A walk through nanobody edits against a Bacillaceae N-acetyltransferase

A phenylalanine on a helix was the landmark of this site on an N-acetyltransferase from Bacillaceae. It lay among other hydrophobic side chains, close to a strand whose backbone was open to hydrogen bonding. The binder was a nanobody of 124 residues. All structures and effects on binding described here came from computational prediction, and none was measured in a laboratory.

The target sequence, possibly one domain of a larger protein: MLFAQSEEKIRIEAYTRHDNAMRKVFTRCNFQKEGYLRHSWENDDGTVDNSLIYAIIRKDWEQKTKTPVKIDGVPY

The starting nanobody: QVQLQESGGGLVQAGGSLRLSCAASEHLDSLQATGWFRQAPGKEREFVAAIYWILDITYYADSVKGRFTISRDNAKRTQYLQMSSLKPEDTAVYYCAANRNINLNLRSGNFDYWGQGTQVTVSS

In silico complex, binder last:
């Protein structure tokens, strides 16, 4: 239960490497993709890669809604 | 603030077993990821095991697969690392770790809460 055990949290974030096939699990759990984070993933060998941030908010979990992620509508 | 406290370390013969415990100051359900790391003298801290509770995904380092099992008891606010078939190269300080968010990058720098560590020494 994502939000039933903590009345105080309103958002859960999830991060994965941009090319990780496991990212489908976030969509199935009703997380929404919120960003592509350049050079935010450090590999064990010290090289850097990119990550994706997904999140789910309490409102959408409790109300079974999909609040829009409005990145494309925000100039600069 | 989550406080984590490890226990159960000690001296054990090669081939033996130990169970490490990690007590948390709050319900484990508030932690989206929990896990274990270890650090041997002169080496960097390395990943051992982690579980992402809501995703129902568990990871083990290749060096411990089949020998170590991570679990929890929510009523006791405790997670466990059951270690079997122990080898001298398992000798290390073992640390409990946790996050409130889900970060699939299993590097130690991506875990927010840490215990103080418990020593495991495997002889012979």
């Amino acid at each position: 239960m994502l939000f039933a055990q903590s009345e105080e949290k309103i958002r859960i974030e999830a991060y994965t490497r941009h090319d990780n096939a496991m990212r489908k699990v976030f969509t199935r759990c009703n997380f929404q993709k919120e960003g592509y984070l350049r050079h935010s993933w450090e590999n064990d060998d010290g090289t850097v890669d990119n990550s994706l941030i997904y999140a789910i908010i309490r409102k959408d979990w409790e109300q079974k809604t999909k609040t829009p992620v409005k990145i494309d509508g925000v100039p600069y | 603030q989550v406080q984590l406290q490890e226990s159960g370390g000690g001296l054990v013969q090669a081939g033996g077993s130990l169970r490490l415990s990690c007590a948390a100051s709050e319900h484990l359900d508030s932690l989206q990821a929990t896990g274990w790391f270890r650090q041997a003298p002169g080496k960097e801290r390395e990943f051992v095991a982690a579980i992402y509770w809501i995703l129902d995904i568990t990871y083990y380092a290749d060096s411990v697969k089949g020998r170590f099992t991570i679990s929890r008891d929510n009523a006791k606010r405790t997670q466990y690392l059951q270690m079997s078939s122990l080898k001298p190269e398992d000798t290390a300080v073992y640390y409990c770790a946790a996050n409130r968010n889900i970060n699939l990058n299993l590097r130690s720098g991506n875990f927010d809460y840490w215990g103080q560590g418990t020593q495991v020494t495997v002889s012979s």

Residues are numbered sequentially along each chain, without an antibody numbering scheme. The phenylalanine was target Phe26, in a helical patch with Met22, Val25 and Cys29, and the strand ran from Ile12 to Thr16. The nanobody's CDR3 loop lay along that strand, with Ile102 and Leu104 pairing with its backbone, and continued toward target Trp41, Glu42 and Asp44. CDR2 covered the helical patch, while Gln32 of CDR1 rested on target Ile12. In each round, a script edited the best design so far, called the template, and the variant was compared with it.

Round 1 made the edit W53K in CDR2, and the variant scored above the starting design. Binder Trp53 had made no consistent contact, whereas Lys53 lay against target Met1 and Leu2 and hydrogen-bonded to the Met1 backbone. A long, flexible side chain with a donor at its tip plausibly suited this end of the chain better than a rigid ring. Its neighbours adjusted too: binder Gln32 gained a hydrogen bond to the target Leu2 backbone, and Ile54 left Leu2 for Val25 and Phe26, displacing binder Leu55 from Phe26. W53K was carried into the template.

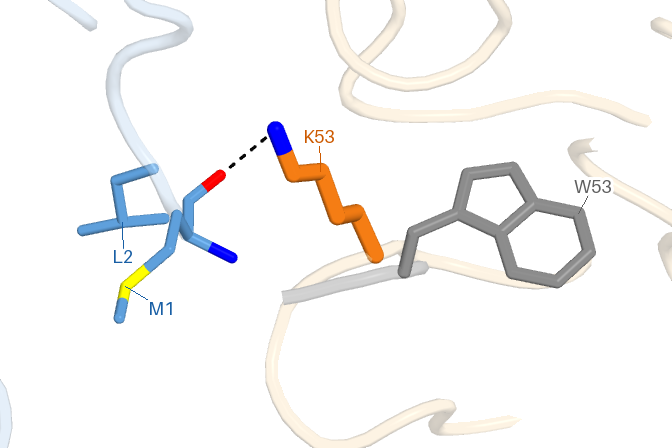
W53K beside target Met1 and Leu2, with the old side chain gray, the new one orange and target residues blue, as in all the close-ups. Each close-up shows one of several predicted models, with close polar atoms joined by dashes; the text goes by what most predictions agree on, which may be fewer bonds.

Round 2 combined I102V and L104F in CDR3 and scored far below the template. Binder Ile102 had nestled against target Ile12, Ala14, Phe26 and Phe31 while its backbone bonded to Glu13 and Tyr15. Leu104 had touched Met22 and Phe26 and also paired with Tyr15. The variant could not be placed reliably on the target. Valine may have left a gap, or phenylalanine may have crowded the helix, but the two effects could not be separated.

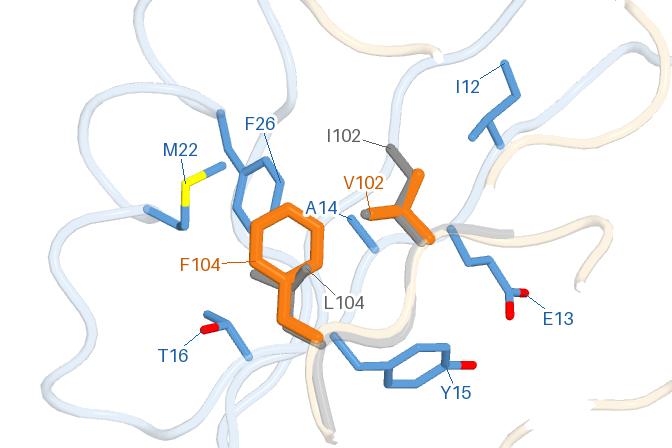
I102V and L104F with target residues Ile12 to Thr16, Met22 and Phe26.

In round 3, the CDR2 edit Y59I proved far inferior by the score. Binder Tyr59 had only grazed target Met22, and Ile59 made no lasting contact. So small a change in contacts did not explain so large a drop, although the ring may have supported the nanobody's own loops.

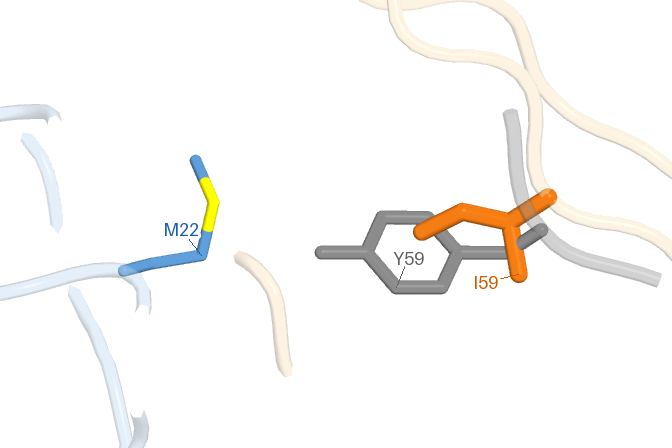
Y59I near target Met22.

Round 4 tried I102S, which scored far below the template. Serine is small and polar, so it could hardly replace isoleucine's hydrophobic contact with target Ile12, Ala14, Phe26 and Phe31. It could in principle make the same backbone hydrogen bonds, yet no dependable binding mode emerged. The strand pairing therefore seemed to need a well-fitted side chain to hold it in place.

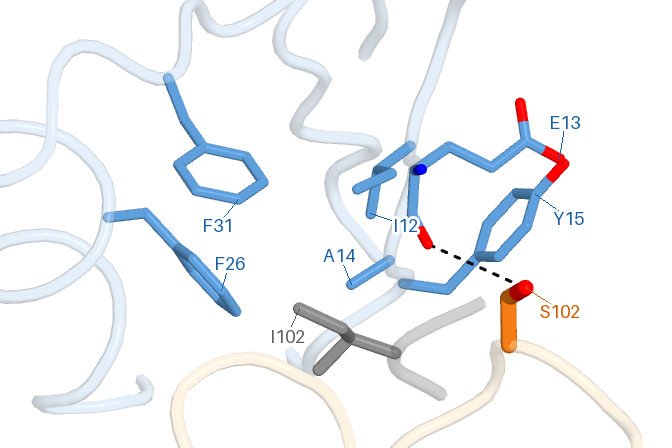
I102S with target Ile12 to Tyr15, Phe26 and Phe31.

With I102L in round 5, the score again fell far below the template's. Leucine matches isoleucine in size and is similarly hydrophobic, but the complex could not be modelled with confidence. Isoleucine branches at the first side-chain carbon, which favors extended strands, whereas leucine branches one carbon further out. Taken with the serine result, this suggested that the hollow beside target Ala14 and Phe26 selected for shape as well as hydrophobicity.

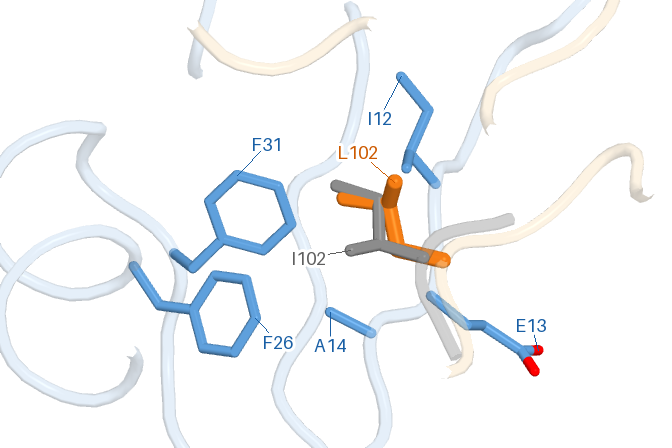
I102L with target Ile12, Glu13, Ala14, Phe26 and Phe31.

Round 6 paired R100Q with N103S in CDR3, and the result was inferior by the score. Binder Arg100 had brushed target Glu7, Lys9 and Ile12, while Gln100 made a backbone hydrogen bond to Lys9. Asn103 had rested on target Tyr15, which the shorter serine scarcely reached. Binder Leu104 gained contact with Thr16, but Gln32 lost its bond to Leu2. These losses may have outweighed the gains, though neither edit could be blamed alone.

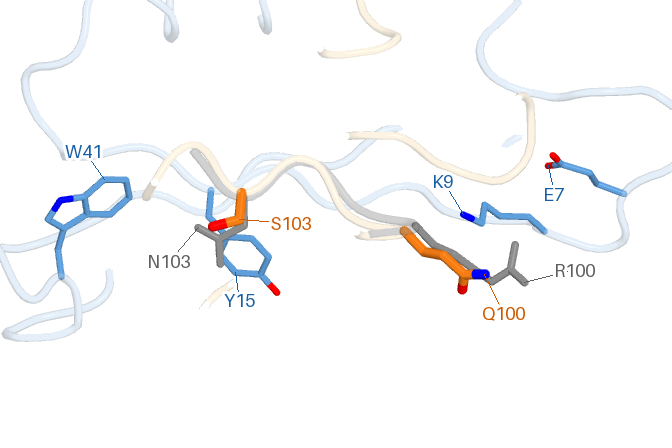
R100Q and N103S with target Glu7, Lys9, Tyr15 and Trp41.

The edits of round 7, L104Q and R107I, scored far below the template. The first put a polar amide where binder Leu104 had met target Met22 and Phe26. The second removed the positive charge with which Arg107 had formed salt bridges to target Glu42 and Asp44. Either mismatch could explain why the prediction found no convincing placement.

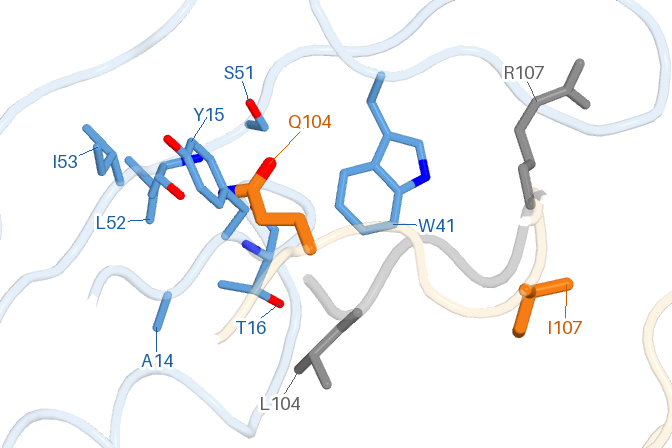
L104Q and R107I, with the variant laid onto the earlier design's pose, near target Ala14 to Thr16, Trp41 and Ser51 to Ile53.

Round 8 introduced I54W in CDR2, which scored below the template. Binder Ile54 had sat on target Val25, Phe26 and Cys29. Tryptophan kept these and added Leu2, Met22 and Phe31, but binder Gln32 lost its hydrogen bond to Leu2. The bulky ring may have disturbed the surrounding fit, and touching more of the target did not make a better design.

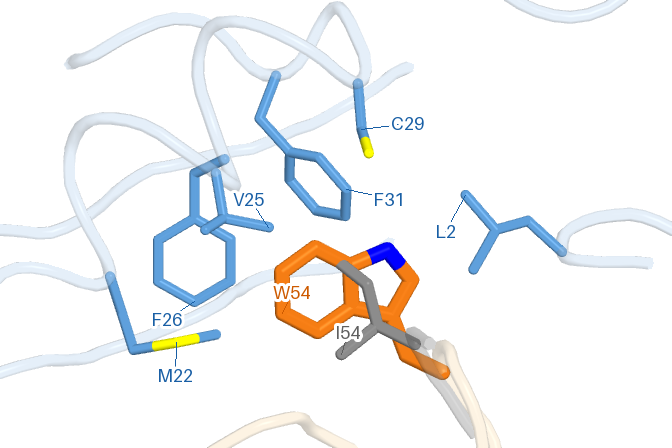
I54W with target Leu2, Met22, Val25, Phe26, Cys29 and Phe31.

In round 9, Q32L in CDR1 was far inferior by the score. Leucine kept the contact with target Ile12, but its side chain could not reproduce glutamine's hydrogen bond to the Leu2 backbone. Binder Ile102 also lost touch with target Phe31. The position appeared to need a polar tip as well as a carbon stem to lay against Ile12.

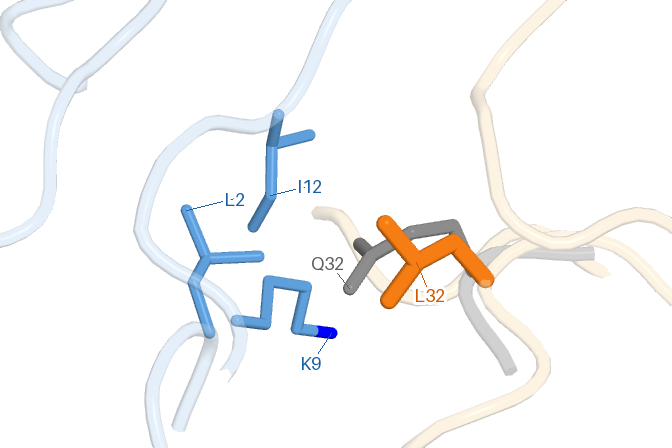
Q32L with target Leu2, Lys9 and Ile12.

Round 10 tested I54Y, and it scored below the template. Tyrosine kept target Cys29 but gave up Val25 and Phe26 for Leu2 and Trp61, and binder Ile102 lost its contact with Phe31. As with tryptophan, a large aromatic ring seemed to fit the helical patch less well than a compact aliphatic side chain.

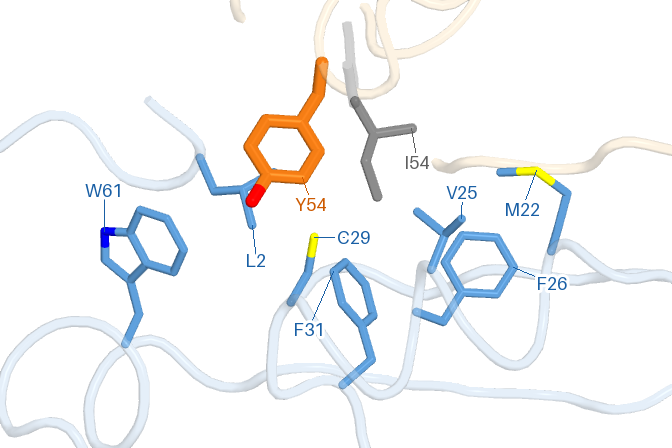
I54Y with target Leu2, Met22, Val25, Phe26, Cys29, Phe31 and Trp61.

N101R, the CDR3 edit of round 11, was inferior to the template by the score. Binder Asn101 had lain against target Glu13 and hydrogen-bonded to its backbone. Arginine formed no salt bridge with that glutamate and settled on Tyr15 instead. Binder Ile54 gained contact with Phe31 and Leu104 with Thr16, while Gln32 lost its bond to Leu2. The short amide was probably better matched to the nearby strand.

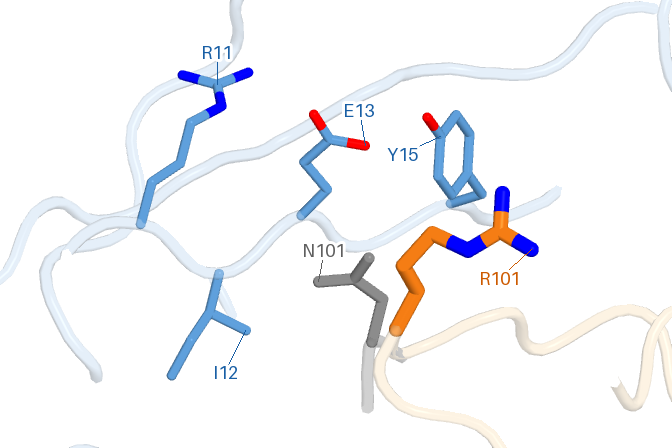
N101R with target Arg11, Ile12, Glu13 and Tyr15.

Round 12 brought together Q32E and I54L, and the pair scored above the template. Binder Glu32 stayed on target Ile12 and exchanged the hydrogen bond to Leu2 for a salt bridge with Lys9. Leu54 kept Phe26 and Cys29 but released Val25, and binder Leu104 gained contact with Thr16. Binder Lys53 now lay near target Lys9, a potential repulsion that the new negative charge may have softened. The salt bridge was an attractive explanation, but neither edit was tested alone. Both were carried into the template.

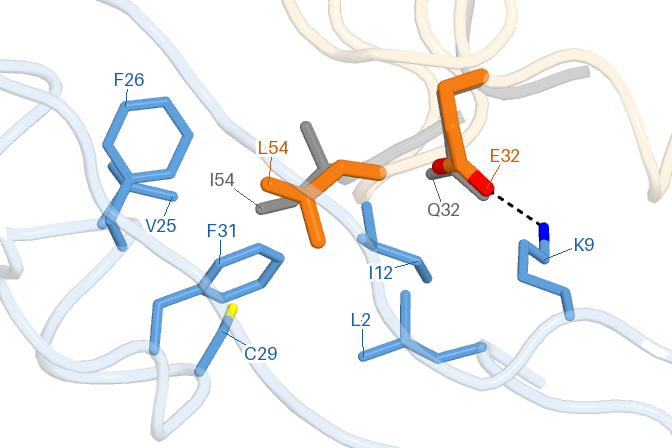
I54L and Q32E with target Leu2, Lys9, Ile12, Val25, Phe26, Cys29 and Phe31.

Round 13 joined N101R to N103D and scored far below the new template. The binder's two asparagines had rested on target Glu13 and Tyr15, and neither replacement held a stable contact. The nanobody shifted on the target: Leu54 left Cys29, Asn105 lost its hydrogen bond to the Glu42 backbone, and Arg107 no longer lay against Glu42. Two new charges may have unsettled the loop, although N101R had already been unfavorable on the earlier template.

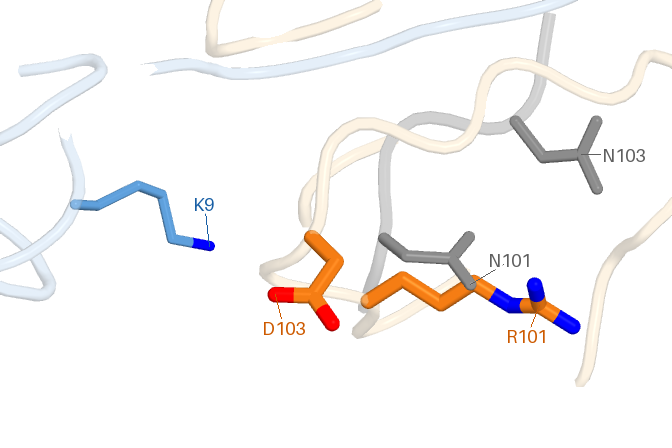
N101R and N103D, with the old binder laid onto the new pose, and target Lys9.

In round 14, I102L together with L104A was far inferior by the score. Alanine was too short to be expected to replace binder Leu104 against target Thr16, Met22 and Phe26, and no trustworthy complex was predicted. Because I102L alone had done the same in round 5, this round said little about alanine itself.

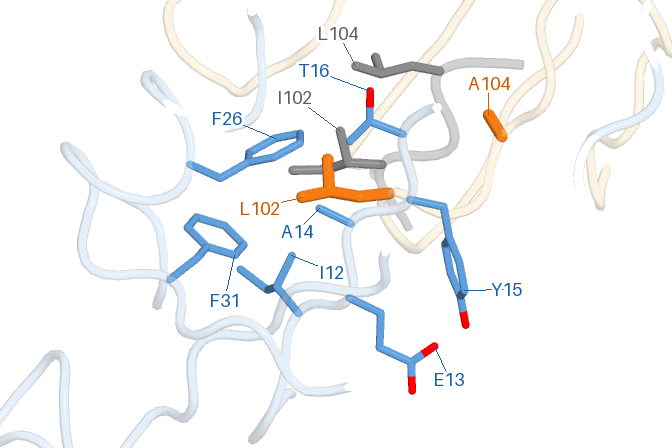
I102L and L104A, with the variant laid onto the earlier design's pose, beside target Ile12 to Thr16, Phe26 and Phe31.

Round 15 applied N103D and N110R in CDR3, giving a score far below the template's. Binder Asn103 had rested on target Tyr15, while Asn110 had no regular partner on the target. The variant's placement was too uncertain for new contacts to be read. Aspartate may have been unwelcome on a strand that also carried Glu13, but the pairing left that open.

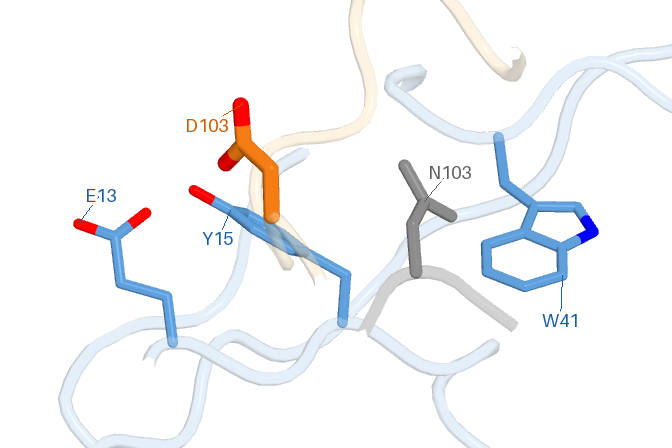
N103D, with the variant laid onto the earlier design's pose, near target Glu13, Tyr15 and Trp41.

Round 16 made N110R alone, and it also scored far below the template. Arginine only skimmed target Ser40 and Glu42, while hydrophobic contacts loosened elsewhere: binder Leu54 lost Cys29, Ile102 lost Phe31 and Leu104 lost Thr16. Asn110 may have helped to shape CDR3 without engaging the target. This edit was thus damaging by itself, so round 15 could not be pinned on the aspartate.

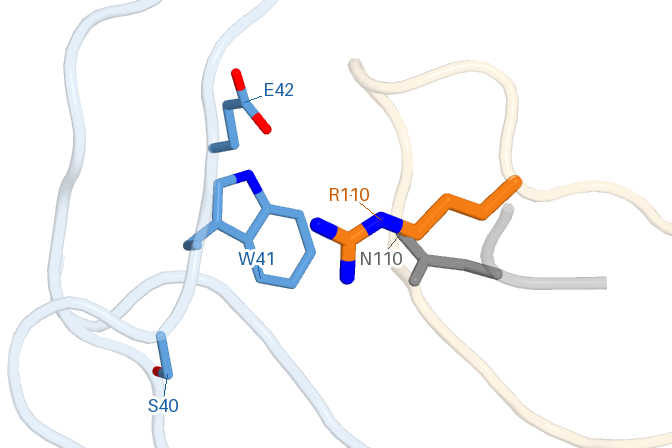
N110R with target Ser40, Trp41 and Glu42.

The best design overall was the template from round 12, carrying Q32E, W53K and I54L. It scored far above the starting nanobody, though its predicted interface was only moderately confident.

Its sequence: QVQLQESGGGLVQAGGSLRLSCAASEHLDSLEATGWFRQAPGKEREFVAAIYKLLDITYYADSVKGRFTISRDNAKRTQYLQMSSLKPEDTAVYYCAANRNINLNLRSGNFDYWGQGTQVTVSS

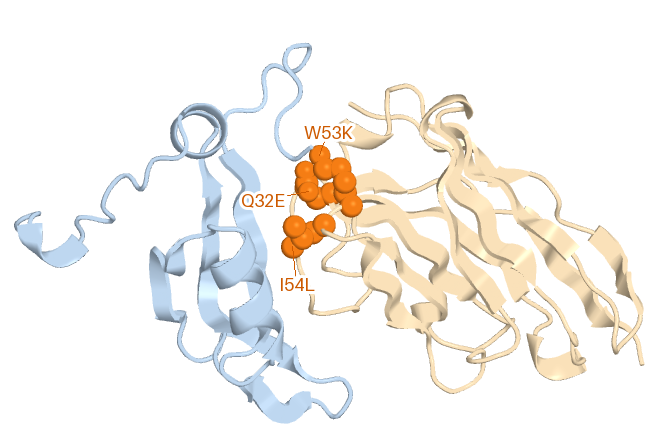
The whole final complex, with the target pale blue, the binder pale orange and side chains that differ from the start as orange spheres.

The predictions favored a binder built around backbone pairing with target Glu13 and Tyr15. Isoleucine at binder position 102 filled the space among target Ile12, Ala14, Phe26 and Phe31, and both serine and leucine fared badly there. Leucine at 104 covered target Met22 and Phe26, asparagines at 101, 103 and 105 lay along Glu13, Tyr15 and Trp41, and arginine at 107 met Glu42 and Asp44. Positions 103, 104 and 107 were changed only in pairs and 105 not at all, so their individual needs were less certain.

Around that core, the predictions favored a compact aliphatic residue at binder position 54, lysine over tryptophan at 53, and a polar residue at 32, with glutamate able to reach target Lys9. They disfavored large aromatics at 54, leucine at 32, arginine at 101, and the replacement of Tyr59 by isoleucine or Asn110 by arginine, even though those two residues made little or no contact with the target.